# Mutations in a minibinder modelled against thiol peroxidase

The starting design is a 75-residue minibinder that rests against its target, thiol peroxidase, mainly through its second and third helices.

Target sequence: MAKTALKGNPVSTSGELPPKGSKAPPFKLVAADLSEKSPSDYAGKKKVLNIFPSIDTSVCATSVRTFNEKASGKDGVVVLNISVDLPFAAKRFCAAEGLEGVATLSAFRSTFPTDYGVKLMDGPMKGLLARAVVVLDENDDVLHRQLVDDIVHEPDYDAALAVL

Starting binder sequence: GYYFFFESEEEAEAAEQAFLRRVGAKSLLDLSEEGLLRFMQLMLQQKVAFYRRRGDAEGLRNAEEELRLVEAELQ

Structure prediction before any mutation:
């Protein structure tokens, strides 16, 4: 288990993020159009996994916009915004924010939360995902990982972008 | 699973299992597209109830819009 926080109160996660240099665990996640996506759908691309508790929080909105602005236009890069929200939450959010081109993936029925060690195991957000960033290379090897030290803090965008 | 909007993980699991039994599926991965939409409808009804109980007007408005979206897909 790893540790994060919510407004300074300690929160445990289900495990550790995949180690830098390792092959990332596979995933099957549900996109906004209800199709299921796996790493093979993004073969040959570097992948920024932007992981957060819920699209319903203000910090997640900022992270989605920031990674979209800074990374989504780069050749060979995709940003995947991941939470356990049902796909219709992401659809509503993107329509309201003018972000319809943004890739959102739902872990609501996936083993991703435990496989990536990001499931929150206690506290008022138990069952949601921690705030984390994992960057994968074209072969799904981990280039960068960050478990954010408090869910209300933004991730280190510059550190994630530096490995792209 | 998706249990955040329930009073407990046990309640969420019971609701999921009752749904799966009603539609004759072994897991969420075995659902048809309509079955998946109906499961999401059930979960969004719970999300609406969650925000209503807490008096969270913004959360309620968002959950109600999401419920309308899933119901439009079921037409």

Binder helix 2 lays Leu36, Leu37, Phe39, Met40 and Leu44 across a hydrophobic target surface made of Leu34, Leu86, Pro87, Phe88 and Phe108, while its Lys47 pairs with target Asp56. Helix 3 runs past target Phe88, Ala89, Lys91 and Arg92. Binder Leu28 and Leu29 meet target Arg109 from a loop, and the binder's N-terminal aromatic residues touch the target near Phe108 and Leu128.

All structures and binding outcomes here are computed predictions, not measurements. Each mutant is built on and compared with the parent sequence, meaning the best design up to that point.

## L29R

Carrying L29R, the complex is predicted to be more stable than with the parent sequence. In the binder loop, Leu29 packs against target Arg109. Arg29 instead forms a salt bridge with target Glu36, although it also sits near the positive charge of Arg109. A polar side chain plausibly suits this charged patch better than a hydrocarbon does. L29R is carried forward.

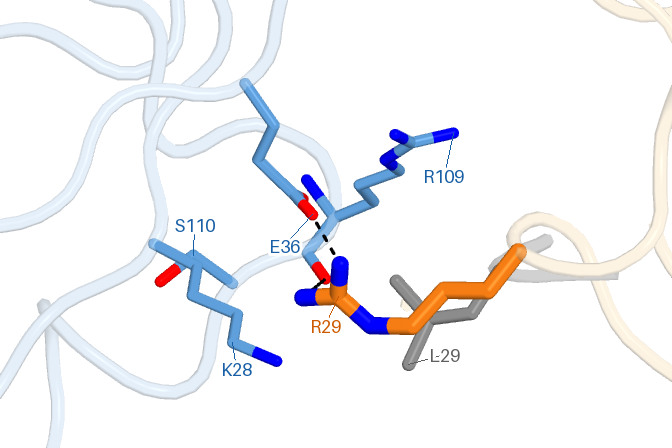
L29R beside target Lys28, Glu36, Arg109 and Ser110, with the old side chain in gray, the new one in orange and target residues in blue. Dashes in these pictures mark polar contacts in a single prediction; the discussion ignores those that don't recur across predictions.

## K47H

The K47H mutant shows a large loss of predicted affinity. Lys47, on binder helix 2, forms a salt bridge with target Asp56. The shorter, mostly neutral histidine gives this up and lies against target Leu86, which loses its contacts with binder Met40 and Met43. New contacts with target Leu34 appear not to compensate, suggesting that lysine's reach and charge matter. The parent sequence is retained.

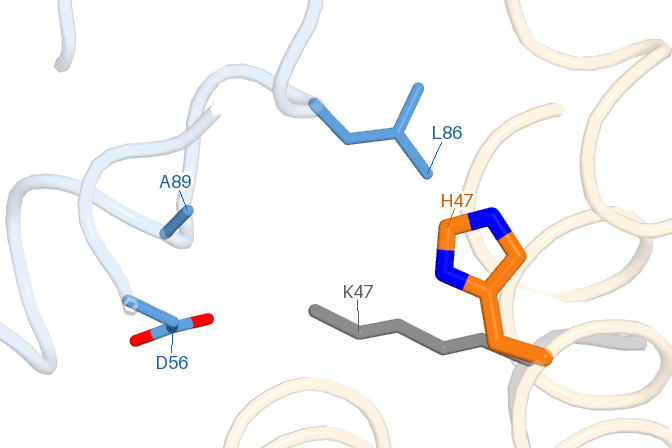
K47H with target Asp56, Leu86 and Ala89.

## E66L

Judged against the parent sequence, the E66L mutant's modelled hold is far looser. Glu66, on binder helix 3, packs against target Phe88, Ala89 and Arg92 and forms a salt bridge with that arginine, despite the nearby negative charge of target Asp56. Leucine cannot make the charge pair, and the mutant has no reliable docked arrangement. It is set aside.

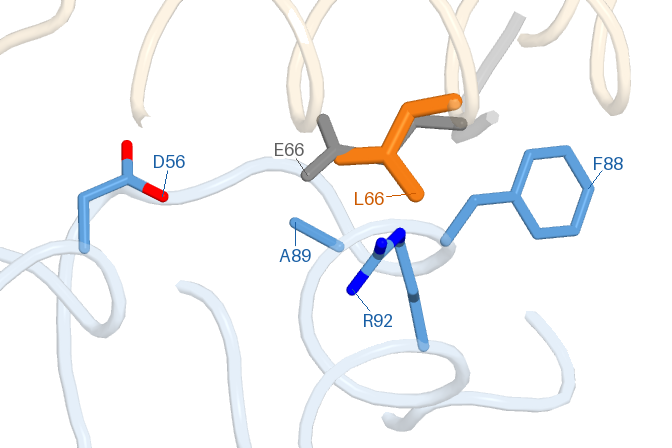
E66L with target Asp56, Phe88, Ala89 and Arg92.

## E66M

E66M is expected to make the binder bind much worse. Methionine is unbranched and flexible, closer to glutamate in shape, but offers target Arg92 no negative charge. Again the binder cannot be placed with confidence, which suggests that a similar shape is insufficient. Glu66 stays.

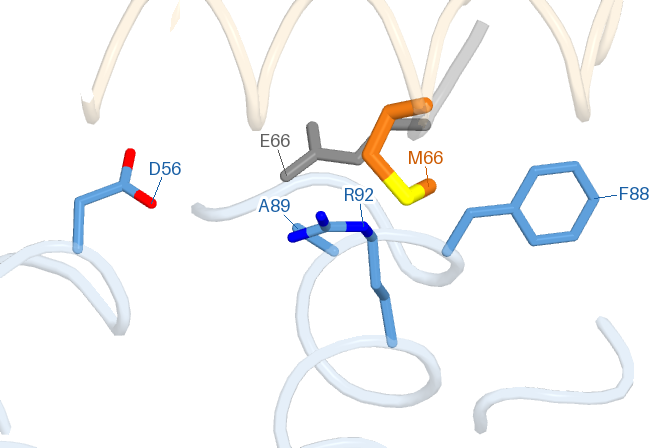
E66M with target Asp56, Phe88, Ala89 and Arg92.

## Y2W

With Y2W, the modelled complex appears about as stable as before. Although binder Tyr2 touches target Phe108 in the starting design, it makes no consistent target contact in the parent sequence, and neither does Trp2. The larger ring seems to have nothing to engage, and the mutation is not adopted.

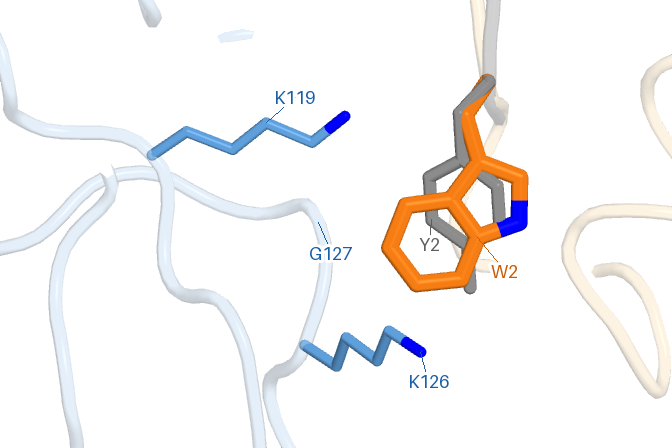
Y2W with target Lys119, Lys126 and Gly127.

## F4L and E73K

Combining F4L and E73K gives a large drop in predicted affinity. Phe4, in the binder's N-terminal loop, contacts target Met125 and Leu128, whereas Leu4 reaches only Leu128. On helix 3, Lys73 keeps the contact that Glu73 makes with target Phe88 but cannot pair with target Lys91, whose charge it shares. Binder Glu9 gains a salt bridge to target Lys126, while binder Arg29 loses its bridge to target Glu36. Either mutation could be responsible, and neither is kept.

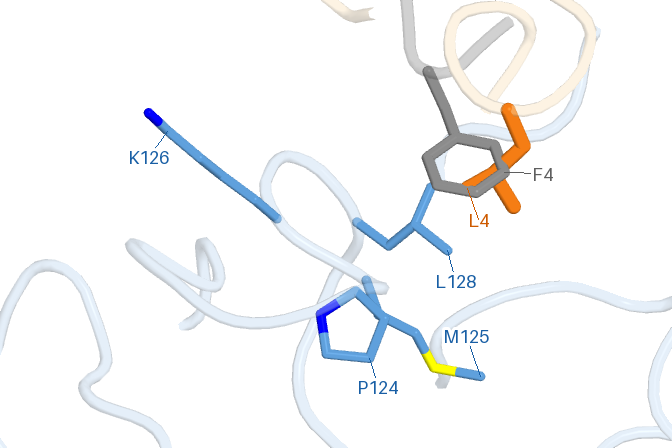
F4L with target Pro124, Met125, Lys126 and Leu128.

## L28Q and L36V

The mutant with L28Q and L36V has a looser predicted hold than the parent sequence. In the binder loop, Gln28 preserves the backbone hydrogen bond to target Arg109 but lacks the packing of Leu28 against it. On helix 2, Leu36 rests on target Phe108, while the shorter Val36 only grazes Phe108 and Arg109. Binder Leu37 and Met40 also lose contact with target Leu34. Thinner packing may explain the loss, though it cannot be assigned to either mutation alone. Both are dropped.

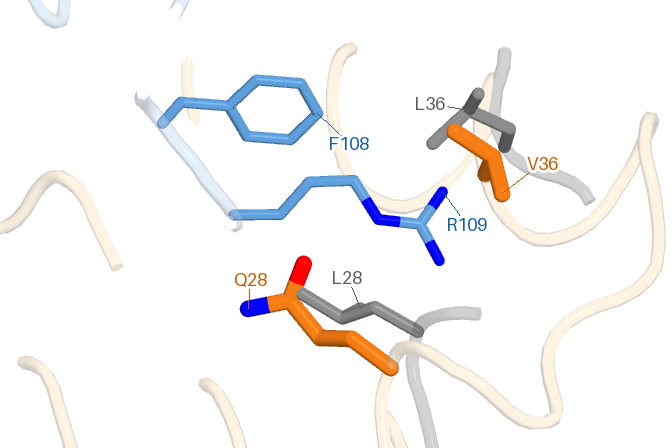
L28Q and L36V with target Phe108 and Arg109.

## F39R and E73F

Together, F39R and E73F make the binder bind much worse in the prediction. The first replaces a helix 2 ring that contacts target Phe108 with a charged side chain. The second puts a bulky ring in place of the helix 3 glutamate that pairs with target Lys91. No dependable binding geometry emerges, so their separate effects are unknown. The parent sequence stands.

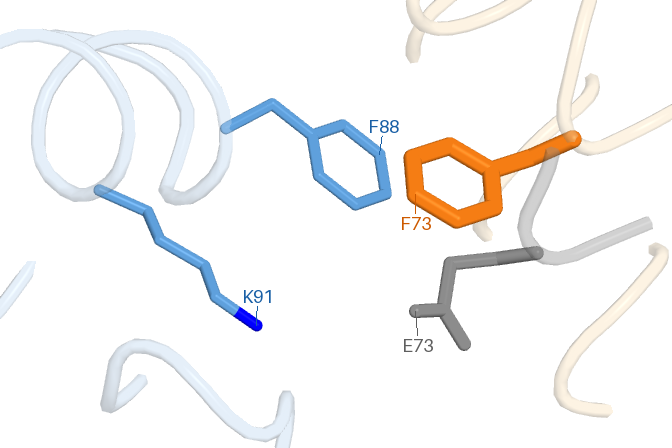
E73F with target Phe88 and Lys91.

## L37F

Carrying L37F, the complex is computed to be far less stable. Leu37, on binder helix 2, packs against target Leu34 and Phe88, and Phe37 touches the same residues. On helix 3, however, binder Leu69 loses target Arg92 and binder Glu73 loses its salt bridge to target Lys91. The ring may be too bulky here, disturbing how the neighbouring helix sits. Leu37 is retained.

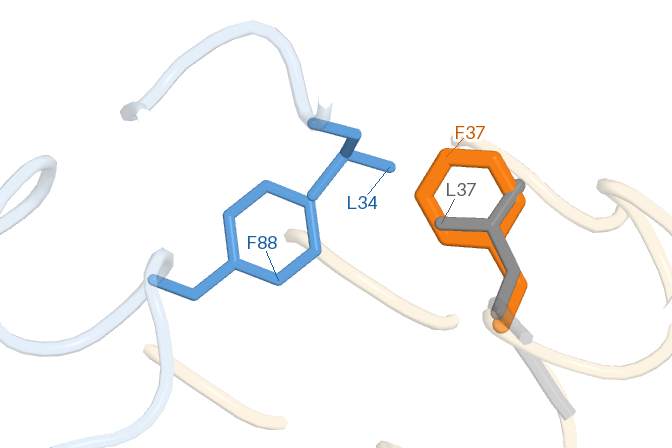
L37F with target Leu34 and Phe88.

## E66I and V70M

Predicted affinity falls sharply with E66I and V70M. Both lie on binder helix 3: Ile66 removes the charge that pairs with target Arg92, and Met70 lengthens a side chain that rests on target Phe88. The mutant has no well-defined placement. The single mutations at position 66 suggest that losing the glutamate would suffice, leaving the effect of V70M unresolved. Neither is carried forward.

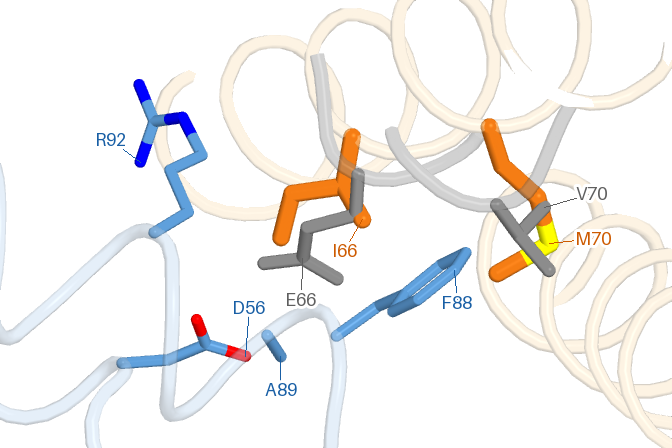
E66I and V70M with target Asp56, Phe88, Ala89 and Arg92.

## E73Q

The E73Q mutant's modelled hold is neither clearly firmer nor looser than that of the parent sequence. Binder Glu73 packs on target Phe88 and pairs with Lys91, whereas the similarly sized, neutral Gln73 only brushes target Leu34, Phe88 and Lys91. This salt bridge therefore seems dispensable. With no gain, Glu73 stays.

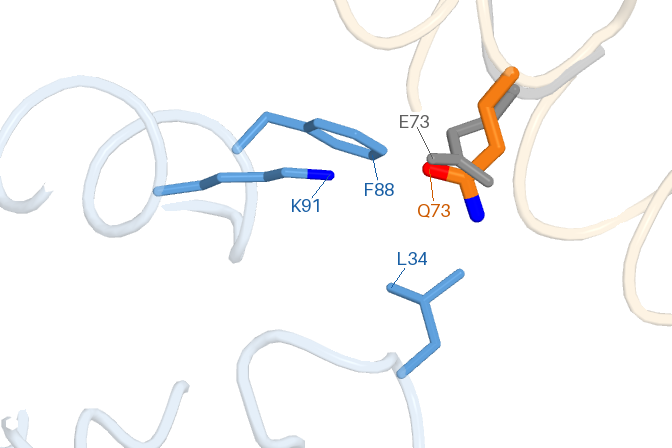
E73Q with target Leu34, Phe88 and Lys91.

## L37Y and L69D

L37Y with L69D is predicted to bind the target much worse. Binder Tyr37 keeps the leucine's contacts with target Leu34 and Phe88. On helix 3, Leu69 spans target Phe88 and Arg92, but Asp69 touches only Phe88 and forms no salt bridge with the arginine. As with L37F, the bridge from binder Glu73 to target Lys91 disappears. Crowding at position 37 and reduced packing at 69 could both contribute, and the pair is discarded.

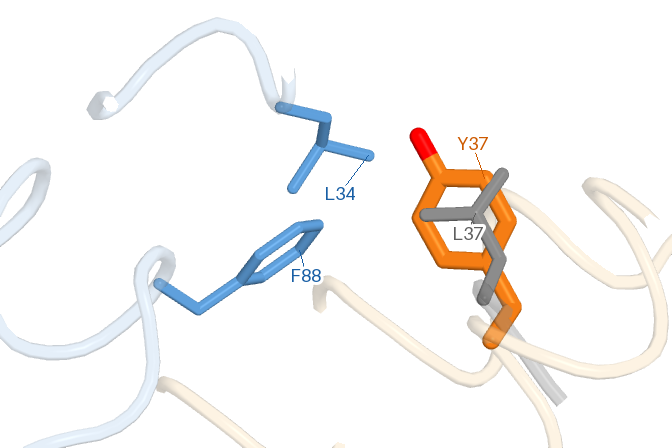
L37Y with target Leu34 and Phe88.

## E9W and E66T

With E9W and E66T, the modelled complex appears far less stable. Glu9, on binder helix 1, forms a salt bridge with target Lys119 in the parent sequence, which tryptophan cannot do. Binder Thr66 is polar but short and uncharged, an unlikely substitute as the partner of target Arg92. No trustworthy pose results. This fits the other changes at position 66, although E9W may add to the loss. Neither is kept.

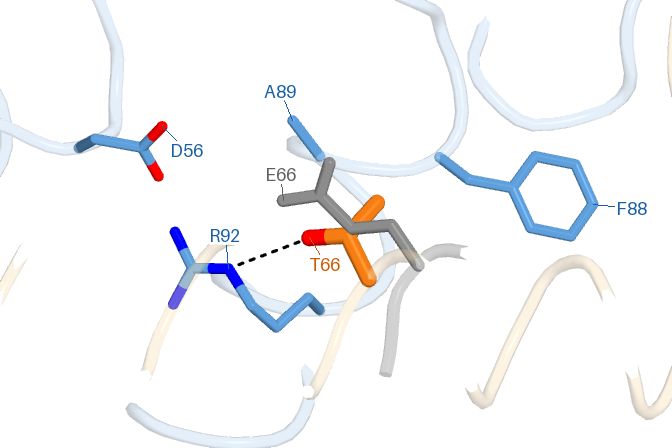
E66T with target Asp56, Phe88, Ala89 and Arg92.

## R29N

R29N leaves predicted affinity about level. Binder Asn29 gives up the salt bridge to target Glu36, but it also removes the like-charge pairing with target Arg109 and forms a hydrogen bond to that residue. These changes may offset one another, implying that this loop position favors polarity without requiring a charge. Arg29 remains in the parent sequence.

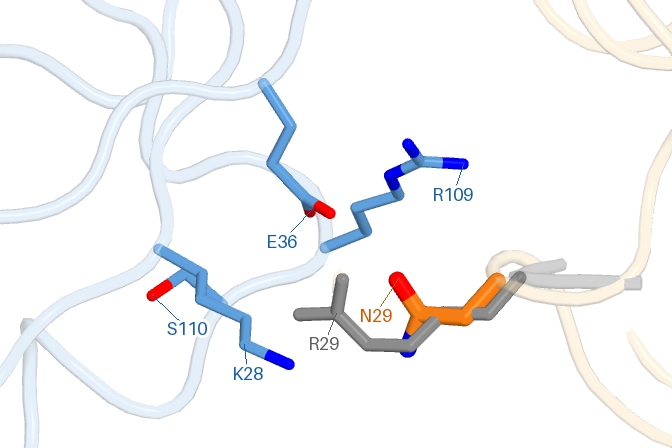
R29N with target Lys28, Glu36, Arg109 and Ser110.

## L28I

Judged against the parent sequence, the L28I mutant's predicted hold is looser. Binder Ile28 still packs against target Arg109, but the backbone hydrogen bond is lost, perhaps because branching close to the backbone alters the loop. Gln28 keeps the bond without the packing, so leucine may suit the site by providing both. L28I is not adopted.

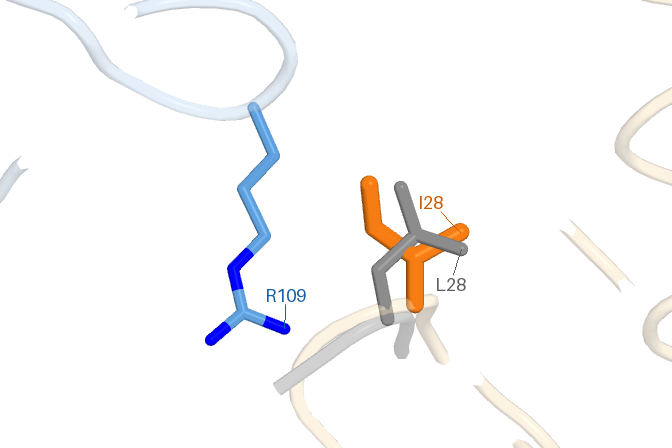
L28I with target Arg109.

## E73W

E73W is expected to make the binder bind worse. Binder Trp73 spreads over target Asp33, Leu34, Phe88 and Lys91, trading the glutamate's salt bridge for broader contact. Since E73Q loses that bridge without evident cost, the contacts do not readily explain the result, though the large ring may fit poorly here. The parent sequence is unchanged.

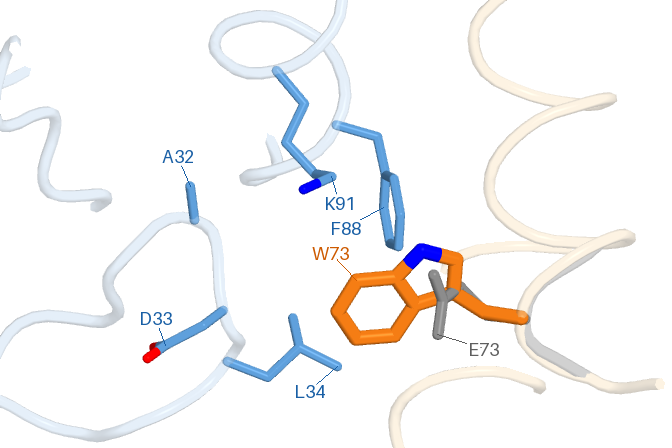
E73W with target Ala32, Asp33, Leu34, Phe88 and Lys91.

## G35D and L44I

Carrying G35D and L44I, the complex is predicted to be more stable. Both lie on binder helix 2. Neither Gly35 nor Asp35 contacts the target consistently, while position 44 moves from target Leu86 as leucine to target Phe88 as isoleucine. Binder Glu9 gains a salt bridge with target Lys126, and binder Leu28 picks up target Phe108 as binder Phe39 leaves it. Replacing glycine may steady the helix, or isoleucine may fit better, but neither mutation is tested alone. Both enter the parent sequence.

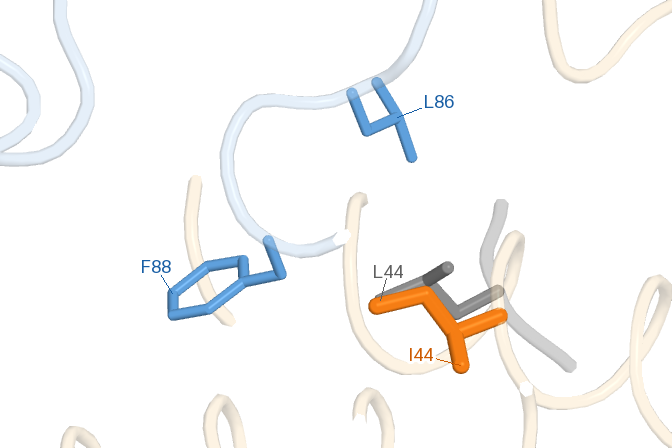
L44I with target Leu86 and Phe88.

## E66M with Asp35 and Ile44 present

On the updated parent sequence, E66M brings a large loss of predicted affinity. Binder Met66 again removes the charged partner of target Arg92, and no convincing complex is obtained. The helix 2 mutations evidently do not relieve the dependence on Glu66, which is retained.

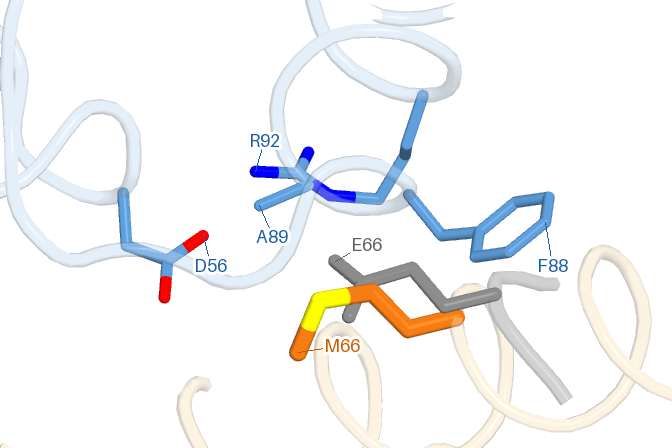
E66M with target Asp56, Phe88, Ala89 and Arg92.

## The resulting design

The best design overall carries L29R, G35D and L44I. It is predicted to bind far better than the starting design, and its interface is modelled with confidence.

Final binder sequence: GYYFFFESEEEAEAAEQAFLRRVGAKSLRDLSEEDLLRFMQLMIQQKVAFYRRRGDAEGLRNAEEELRLVEAELQ

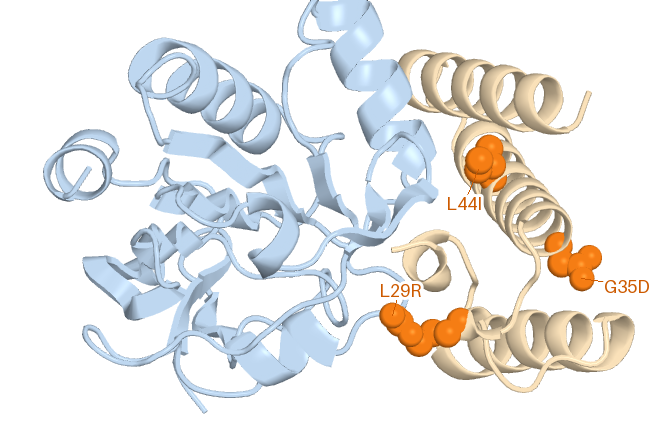
The whole final complex, with the target in pale blue, the binder in pale orange and the side chains that differ from the start as orange spheres.

## What the predictions favor for this target

The predictions favor a hydrophobic core with well-placed charges beside it. Binder Leu37, Met40, Ile44, Leu69 and Val70 surround target Phe88, with Leu37 and Met40 extending to target Leu34, while binder Leu36 covers target Phe108. Aliphatic side chains and methionine suit this surface, and aromatic rings at position 37 are best avoided.

The clearest preference is for glutamate at binder position 66, facing target Arg92, since every mutant with an uncharged residue there loses a credible pose. Lysine at position 47, facing target Asp56, is strongly preferred to histidine. Beside target Arg109, the binder loop does best with leucine at 28 and a polar residue, arginine or asparagine, at 29.

Position 73 accepts glutamate or glutamine but disfavors tryptophan, and position 2 tolerates either tyrosine or tryptophan. Enlarging a side chain brings no predicted benefit at either site, even where it touches more of the target.